Target, molybdopterin converting factor subunit 1 from Rhodobacterales: MQVYYFSWVREKVGTGQEEIQTNSNTVKDLIDELSSKGENYTLAFSNLEHIKVAVDQVFVSDFNHPIKNAKEIAFFPPVTGG

Starting antibody Fv: VH: DVQLQESGPSLVKPSQTLSLTCSVTGDSESIDYASWIRKFPGNRLEYMGYVTYSGSTNYNPSLKSRISITRDTSKNQYYLDLNSVTTEDTATYYCANDDFDYWGQGTLVTVSA VL: DIVLTQSPATLSVTPGNSVSLSCRASQSIIFSLHWYQQKSHESPRLLIKFIQFRNSGIPSRFSGSGSGTDFTLSINSVETEDFGMYFCQQEMGELYTFGGGTKLEIK

Predicted starting complex, target first:
């Protein structure tokens, strides 16, 4: 599974993308797994109100969204829908 | 609200160093990092680089040999130094916050003998 | 470098009509594509981030769409205040790049 990080999420994590081998079943499980990788990840994911997610280029609002068959996941800052 | 303002000389001679300051003012919202962007005559925009709160930098590779971006967190100021300028560095220079929601007004710098 | 090619270079429109501005990337940028407006003597203004999300305070007549390499900014019922330059920008790589811009002018 390819994971992408954009904007300040990328800067806090320290990379814009990485390959992750994971048994996580949902977006939330993956976030918990990533948050445990180190201090920079913990900081990046410390407030989930500041994190938005897309699974296979489709925005998801529910962090219980399944990811078992996902090819790519992206994390990025909140967006304001005007 | 955050406000950014560029300051520095409007005229620089070739081979000198262009030095600009970005001053950040406003409410208690601090920016995590500041970016420098320039617009050439003819409306082409070029991203120059940024500096983070911790002092980490990322520079446009085409500028990397002559650019330095620094900050003074006690003054809420960010600085751009561009060495060995030529007339091709004539542009309007902008600073912007990390989300690009706030931009300075821009300052025109002309490089001329 | 990821090259962004905007078309057309200039678009003439009568106020009240709708227009679409194109941005094409030289390689996939997933959805890390943003749109800016710049009027004469003003700083760039962030309109749309991540293809389709309007920035705070941006009128609903502005919308974005696209995926992969082909992206569109749409302006429904153009108003006189909308004339100016429009730029797309990508953040997929470590180097952010801008498109060459589209000038929107009155017909």
């Amino acid at each position: 599974m390819q994971v992408y990080y954009f904007s300040w999420v990328r800067e806090k994590v320290g990379t814009g993308q990485e390959e992750i081998q994971t048994n996580s079943n949902t977006v939330k499980d993956l976030i918990d797994e990533l948050s445990s990788k180190g201090e920079n990840y913990t900081l990046a994911f410390s407030n989930l109100e500041h994190i938005k997610v897309a699974v296979d280029q489709v925005f998801v609002s529910d962090f219980n969204h399944p990811i078992k068959n996902a090819k790519e996941i992206a994390f990025f800052p909140p967006v304001t829908g005007g | 609200d955050v406000q950014l303002q560029e300051s520095g000389p409007s005229l620089v001679k070739p081979s000198q160093t262009l030095s600009l300051t970005c001053s950040v003012t406003g409410d208690s919202e601090s920016i995590d990092y500041a970016s420098w962007i320039r617009k050439f005559p003819g409306n082409r925009l070029e991203y120059m680089g940024y500096v983070t709160y911790s002092g980490s930098t990322n520079y446009n590779p085409s500028l990397k040999s002559r650019i330095s971006i620094t900050r003074d967190t006690s003054k809420n100021q960010y600085y751009l130094d561009l060495n060995s300028v030529t007339t091709e560095d004539t542009a309007t220079y902008y600073c912007a916050n990390d989300d690009f929601d706030y931009w300075g007004q821009g300052t025109l710098v002309t490089v001329s003998a | 470098d990821i090259v962004l090619t905007q078309s057309p270079a200039t678009l003439s429109v009568t106020p009240g009509n709708s227009v679409s501005l194109s941005c094409r990337a030289s390689q996939s940028i997933i959805f890390s594509l943003h749109w800016y407006q710049q009027k004469s003597h003003e700083s760039p203004r962030l309109l749309i981030k991540f293809i389709q999300f309007r920035n705070s305070g941006i009128p609903s007549r502005f919308s974005g769409s696209g995926s992969g390499t082909d992206f569109t900014l749409s302006i429904n019922s153009v108003e006189t205040e909308d004339f100016g330059m429009y730029f797309c920008q990508q953040e997929m790589g470590e180097l952010y790049t801008f498109g060459g811009g589209t000038k929107l002018e009155i017909k």

The site combined a largely hydrophobic strand surface (Tyr4, Phe6, Ala54, Phe76), loops bearing Gln57, Phe59 and Pro77 to Gly82, and a helix carrying Trp8, Arg10, Glu11 and Lys12. Antibody residues are numbered sequentially along each chain and labelled heavy-chain or light-chain; unlabelled residues are the target's. All structures and binding changes were computed, and none was confirmed by measurement.

## Mutant 1

Owing to light-chain Phe50→Trp/Glu94→Ser, the complex was predicted to strengthen. The larger ring in CDR-L2 kept Phe6, Phe76 and Pro77, traded Val79 for Phe59, and hydrogen-bonded to the Pro77 backbone, which phenylalanine's side chain cannot do. The serine packed against Arg10, where glutamate had made no steady contact. Either could have helped, and both entered the working design.

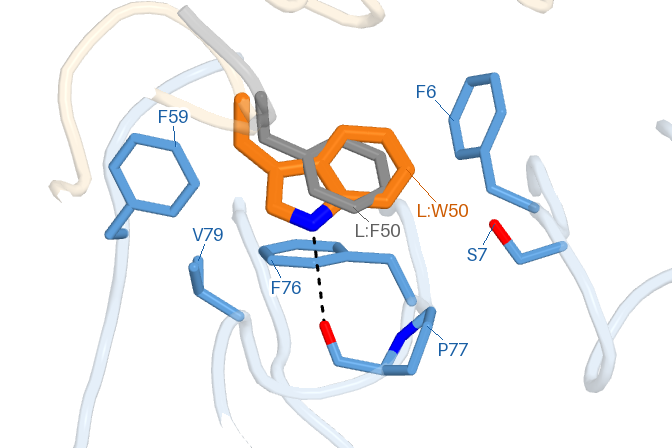
Light-chain Phe50→Trp near Phe6, Phe59, Phe76 and Pro77, with the old side chain gray, the new one orange and target residues blue. Only one of the repeated predictions is pictured each time, with dashes for its possible hydrogen bonds; a bond that most other predictions lack is treated as absent in the text.

## Mutant 2

Heavy-chain Asp99→Gln/light-chain Met92→His was predicted to make the antibody bind better. Glutamine grazed Ser7, Trp8, Pro77 and Pro78, where aspartate had no steady partner. Histidine gave up methionine's packing on Tyr4 and Phe6 and only brushed Gln17. Heavy-chain Tyr50 gained a hydrogen bond to Arg10, while light-chain Trp50 lost its bond to Pro77. These mixed changes did not clearly explain the gain. Both substitutions were carried forward.

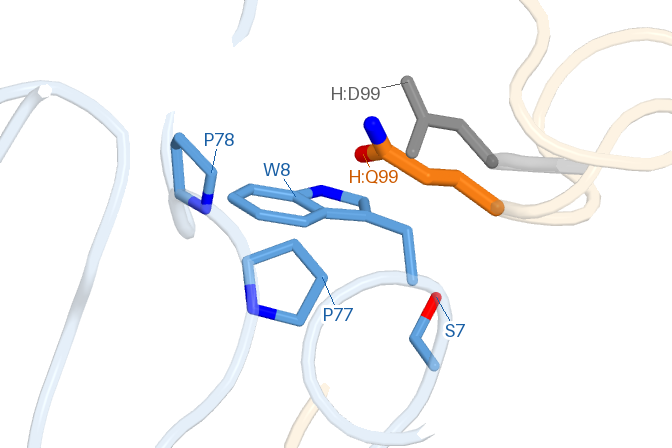
Heavy-chain Asp99→Gln with Ser7, Trp8, Pro77 and Pro78.

## Mutant 3

When introduced into the working design, light-chain Gly93→Pro/Tyr96→Leu severely impaired predicted binding. The glycine backbone and the tyrosine had each hydrogen-bonded to Arg10, which their replacements scarcely reached. Heavy-chain Tyr50 also lost its bond to Arg10, suggesting that a wider polar network had come apart. The pair was discarded.

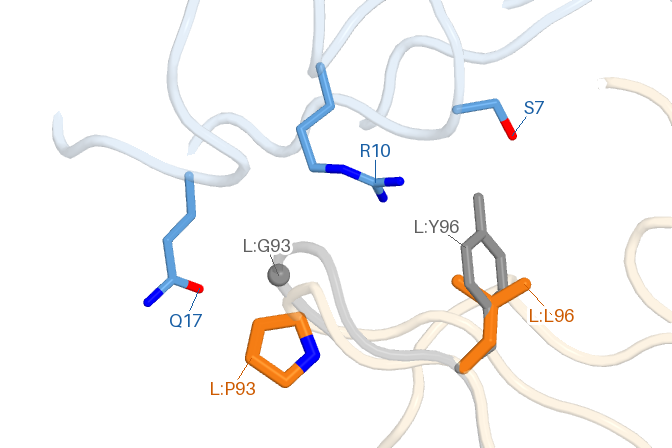
Light-chain Gly93→Pro/Tyr96→Leu with Ser7, Arg10 and Gln17.

## Mutant 4

With light-chain Ser28→Asp/Ile30→Met, the interaction was predicted to be essentially unaffected. Serine had only skimmed Gln57, and aspartate found no steady partner. Methionine kept isoleucine's packing on Tyr4 but exchanged Phe6 and Glu72 for Gln57. This part of CDR-L1 seemed tolerant, and the working design stood.

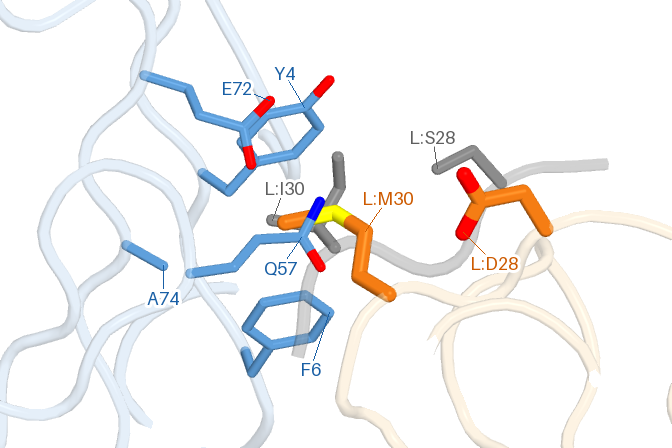
Light-chain Ser28→Asp/Ile30→Met with Tyr4, Phe6, Gln57 and Glu72.

## Mutant 5

Owing to light-chain Tyr96→Leu alone, the modelled complex weakened sharply. No reliable binding arrangement emerged, so this substitution was sufficient for a loss like that of mutant 3. Leucine lacks both the ring and the hydroxyl, and probably could not replace the hydrogen bond to Arg10. Tyrosine stayed.

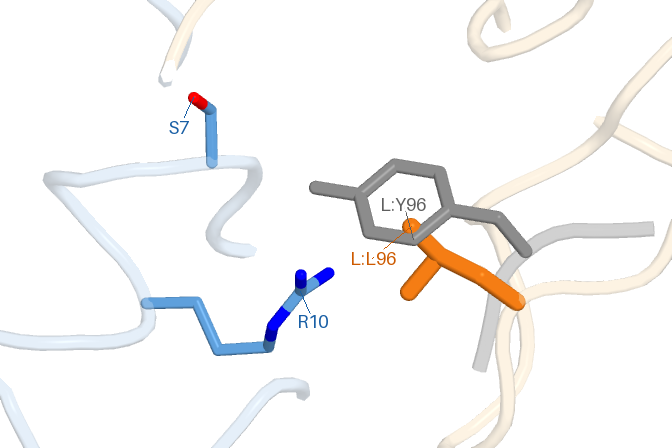
Light-chain Tyr96→Leu with Ser7 and Arg10.

## Mutant 6

Light-chain Phe53→Met/Gly93→Glu was expected to make the antibody bind worse. Methionine kept the ring's contact with Phe59 but swapped Val79 for Phe76. Glutamate lost glycine's backbone hydrogen bond to Arg10 and, despite its complementary charge, formed no steady contact. Either change could have been responsible, and neither was kept.

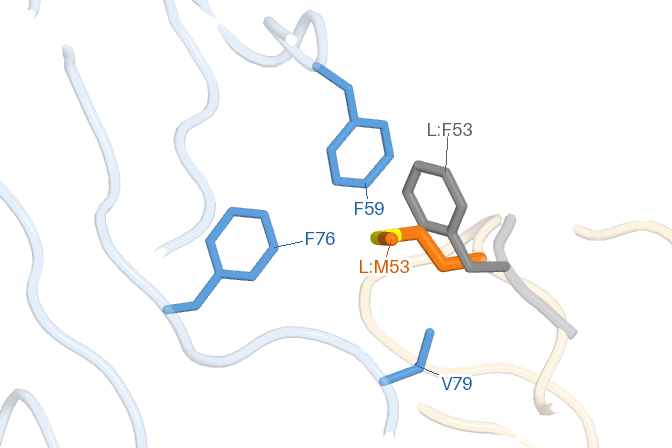
Light-chain Phe53→Met with Phe59, Phe76 and Val79.

## Mutant 7

Introducing heavy-chain Asp32→Glu/light-chain Ile30→Pro had little effect on predicted binding. Glutamate preserved aspartate's packing on Trp8 and its salt bridge with Lys12, suggesting that either acid suited this spot. Proline held Tyr4 while releasing Phe6 and Glu72. The working design was unchanged.

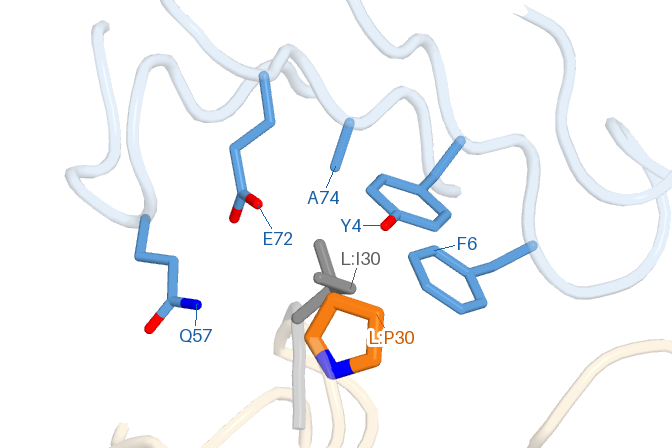
Light-chain Ile30→Pro with Tyr4, Phe6 and Glu72.

## Mutant 8

With light-chain Phe31→Leu/Phe53→Asp, the computed interaction was about as favourable as before. Leucine retained Gln57 and Phe76 and exchanged Ala54 for Phe59. Aspartate left Phe59, kept Val79 and formed a salt bridge with Lys52, which may have offset the missing ring. The pair was not adopted.

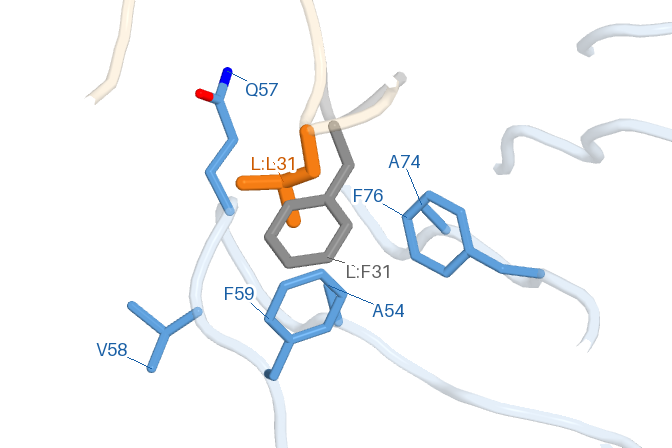
Light-chain Phe31→Leu with Ala54, Gln57, Phe59 and Phe76.

## Mutant 9

Owing to heavy-chain Tyr33→Asp/light-chain Ser94→Leu, the complex was predicted to weaken greatly. The tyrosine had packed against Ser7 and Glu11 and hydrogen-bonded to Arg10, whereas the serine had only grazed Arg10. The mutant could not be placed confidently and was dropped. Replacing a ring with an acid beside Glu11 was a plausible cause, though the leucine was not tested separately.

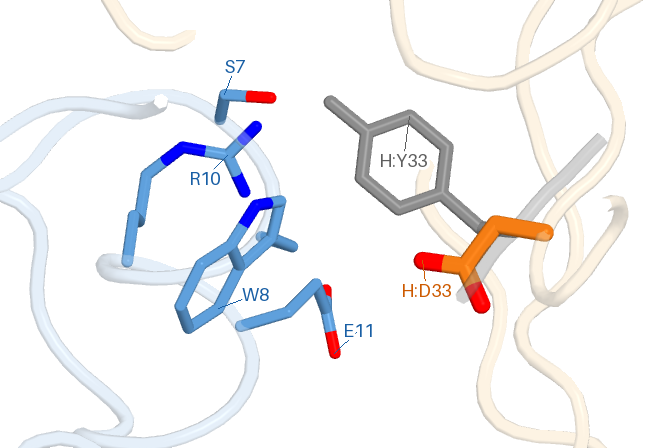
Heavy-chain Tyr33→Asp laid onto the earlier design's pose, with Ser7, Trp8, Arg10 and Glu11.

## Mutant 10

Light-chain Ile29→Tyr/Glu91→Lys was predicted to make the antibody bind far worse. Glutamate had packed on Phe6, hydrogen-bonded to the Ser7 backbone and formed a salt bridge with Arg10. The antibody now docked differently, with lysine bonded to Gln57 and tyrosine brushing Val79 and Thr80, where isoleucine had brushed Gln57. Charge reversal opposite Arg10 may have driven the shift, although the bulkier tyrosine could have contributed. Both were rejected.

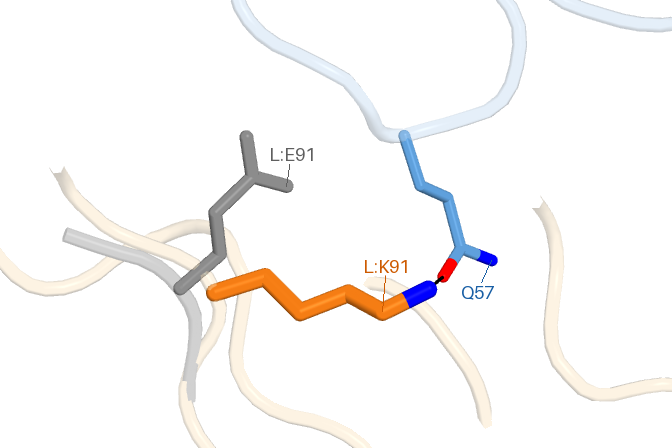
Light-chain Glu91→Lys with Gln57, the old binder laid onto the new pose.

## Mutant 11

Introducing light-chain Phe31→Leu/Gly93→Ser left predicted binding about the same. Leucine lay against Gln57 and Phe59, giving up Ala54 and Phe76. Serine lost glycine's backbone bond to Arg10 and only skimmed Gln17, while light-chain Trp50 regained its bond to Pro77. The glycine's bond thus appeared dispensable in this setting. The working design stood.

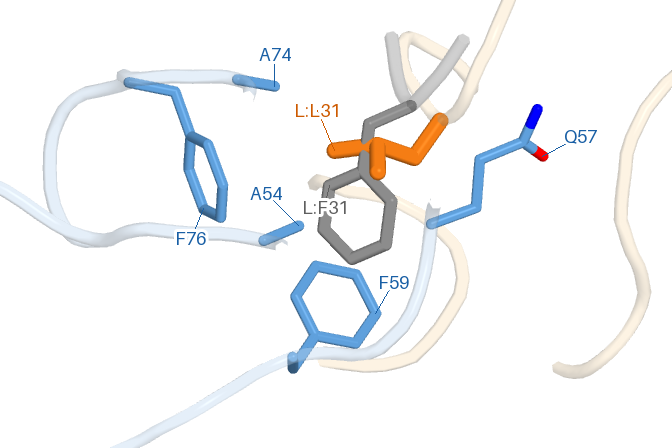
Light-chain Phe31→Leu with Ala54, Gln57, Phe59 and Phe76.

## Mutant 12

With heavy-chain Asp32→Pro/Gln99→Phe, the interaction was predicted to be disfavoured. Phenylalanine packed on Trp8 and Pro77, which glutamine had merely grazed, but proline lost aspartate's contact with Trp8 and its salt bridge with Lys12. The added packing may not have repaid the lost charge pair. Neither was retained.

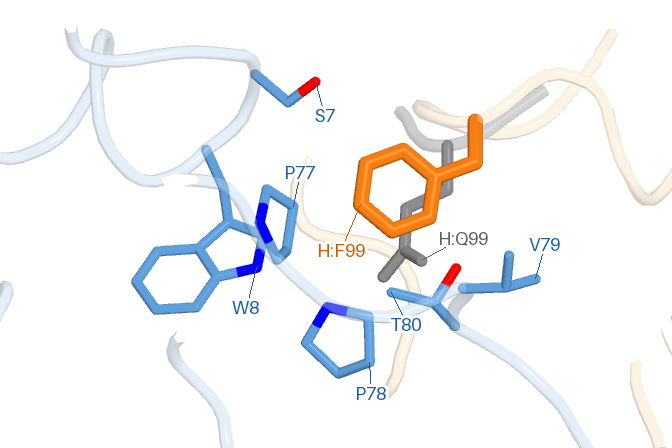
Heavy-chain Gln99→Phe with Ser7, Trp8, Pro77 and Pro78.

## Mutant 13

Owing to heavy-chain Tyr50→Ser/light-chain Ser28→Asn, the computed complex weakened drastically. No dependable binding mode was found, and the pair was set aside. The tyrosine had hydrogen-bonded to Arg10 and Glu11 and packed against Glu11; serine offers a hydroxyl with much less reach. This was the likelier cause, since light-chain Ser28 had only skimmed Gln57 and had tolerated replacement in mutant 4.

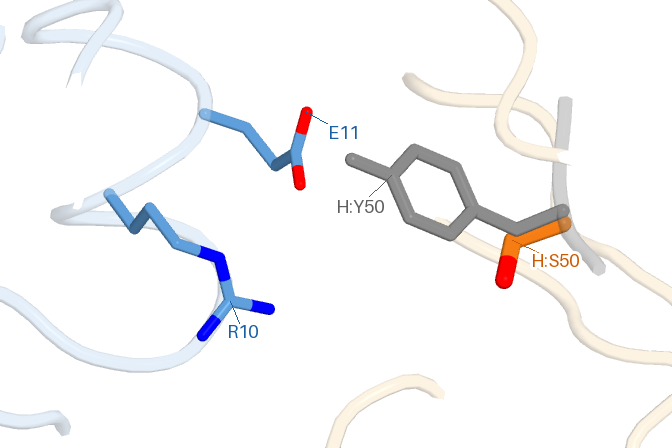
Heavy-chain Tyr50→Ser with Arg10 and Glu11.

## Mutant 14

Light-chain Phe31→Ile was predicted to make the antibody bind better. Isoleucine kept Ala54, Gln57 and Phe76 and added Phe6 and Phe59. Its compact, β-branched shape probably fitted among the target's rings better than another ring did; leucine, in the paired mutants, had engaged neither Phe6 nor Ala54. Heavy-chain Gln99 and Asp101 also gained contacts with Thr80, although heavy-chain Tyr50 lost its bond to Arg10. This became the working design.

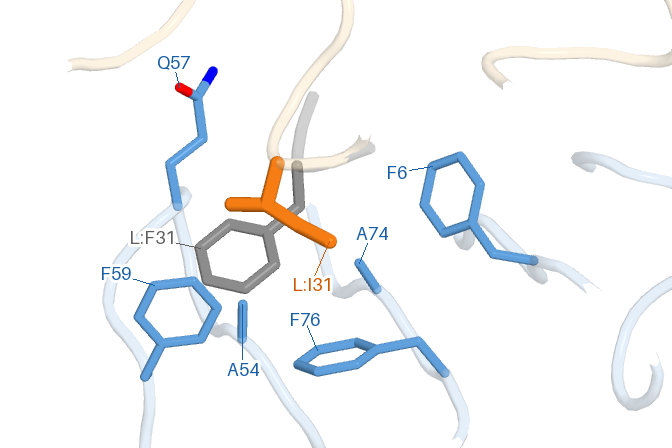
Light-chain Phe31→Ile with Phe6, Ala54, Gln57, Phe59 and Phe76.

## Mutant 15

When introduced into this design, light-chain Ile51→Arg impaired predicted binding. Isoleucine had only brushed Phe59, and arginine made a hydrogen bond to the Gln57 backbone. However, light-chain Ile31 lost Phe6 and Ala54, so the new bond apparently came at the expense of more useful packing. It was not kept.

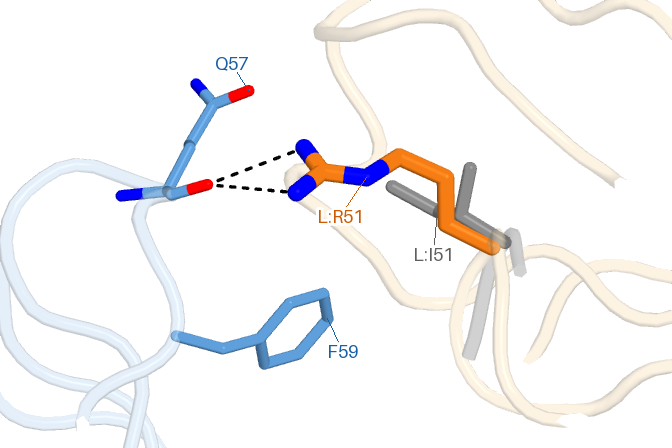
Light-chain Ile51→Arg with Gln57 and Phe59.

## Mutant 16

With light-chain Phe53→Leu, the modelled interaction was disfavoured. The ring had rested on Phe59, whereas leucine packed on Val79 instead. Aromatic contact probably served better than aliphatic contact here, consistent with mutant 6, while the aspartate of mutant 8 had a salt bridge to compensate. Phenylalanine stayed.

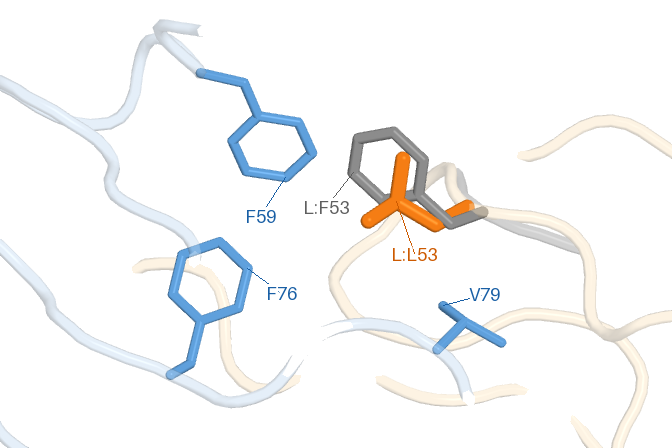
Light-chain Phe53→Leu with Phe59, Phe76 and Val79.

## Mutant 17

Owing to light-chain Ile51→Arg/Arg54→Leu, the complex was predicted to weaken. The new arginine bonded to the Gln57 backbone and packed on Phe59, while leucine, like the residue it replaced, only grazed Val79. Light-chain Ile31 again lost Phe6 and Ala54, echoing mutant 15, and heavy-chain Asp32 lost its salt bridge with Lys12. The pair was discarded.

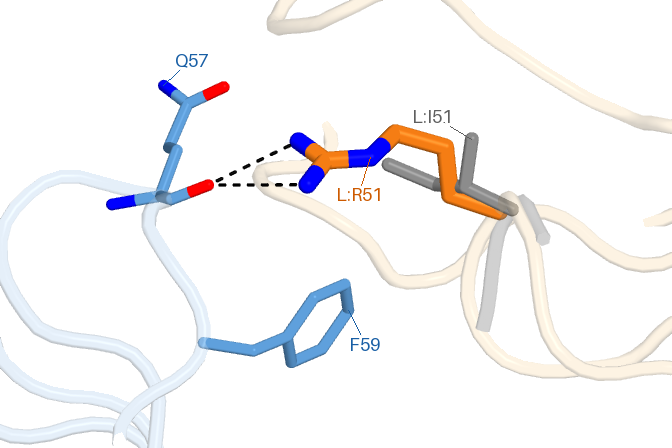
Light-chain Ile51→Arg with Gln57 and Phe59.

## What the target wanted

Mutant 14 was the best design, predicted to bind far better than the start through a confidently modelled interface. It carried heavy-chain Asp99→Gln and light-chain Phe31→Ile/Phe50→Trp/Met92→His/Glu94→Ser.

Final sequence: VH: DVQLQESGPSLVKPSQTLSLTCSVTGDSESIDYASWIRKFPGNRLEYMGYVTYSGSTNYNPSLKSRISITRDTSKNQYYLDLNSVTTEDTATYYCANDQFDYWGQGTLVTVSA VL: DIVLTQSPATLSVTPGNSVSLSCRASQSIIISLHWYQQKSHESPRLLIKWIQFRNSGIPSRFSGSGSGTDFTLSINSVETEDFGMYFCQQEHGSLYTFGGGTKLEIK

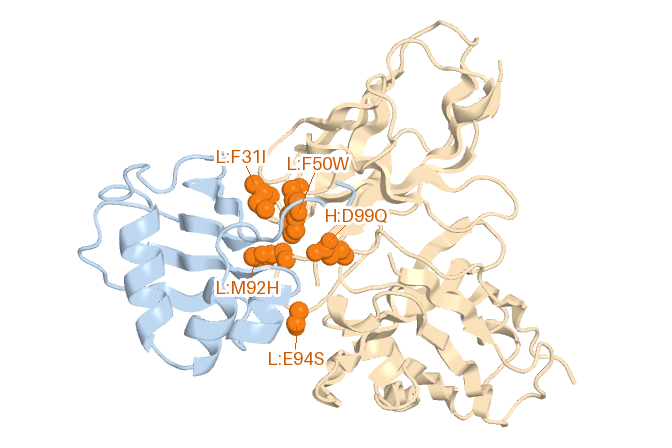
The final complex, target pale blue and binder pale orange, with side chains that differ from the start as orange spheres.

On the hydrophobic surface around Phe6, Phe59 and Phe76, the predictions favoured light-chain Ile31 for close packing, flanked by aromatic light-chain Trp50 and Phe53. At Arg10 and Glu11, they favoured keeping an acid at light-chain 91 and tyrosines at light-chain 96 and heavy-chain 33 and 50, although only light-chain Tyr96 was tested alone. An acid at heavy-chain 32 appeared to suit Lys12, and polar heavy-chain Gln99 and Asp101 bonded to Thr80. Light-chain 28 and 30 seemed permissive.

The predictions argued against shrinking those tyrosines, placing positive charge opposite Arg10, replacing light-chain Phe53 with leucine, or adding a hydrogen bond from light-chain 51 at the cost of neighbouring packing.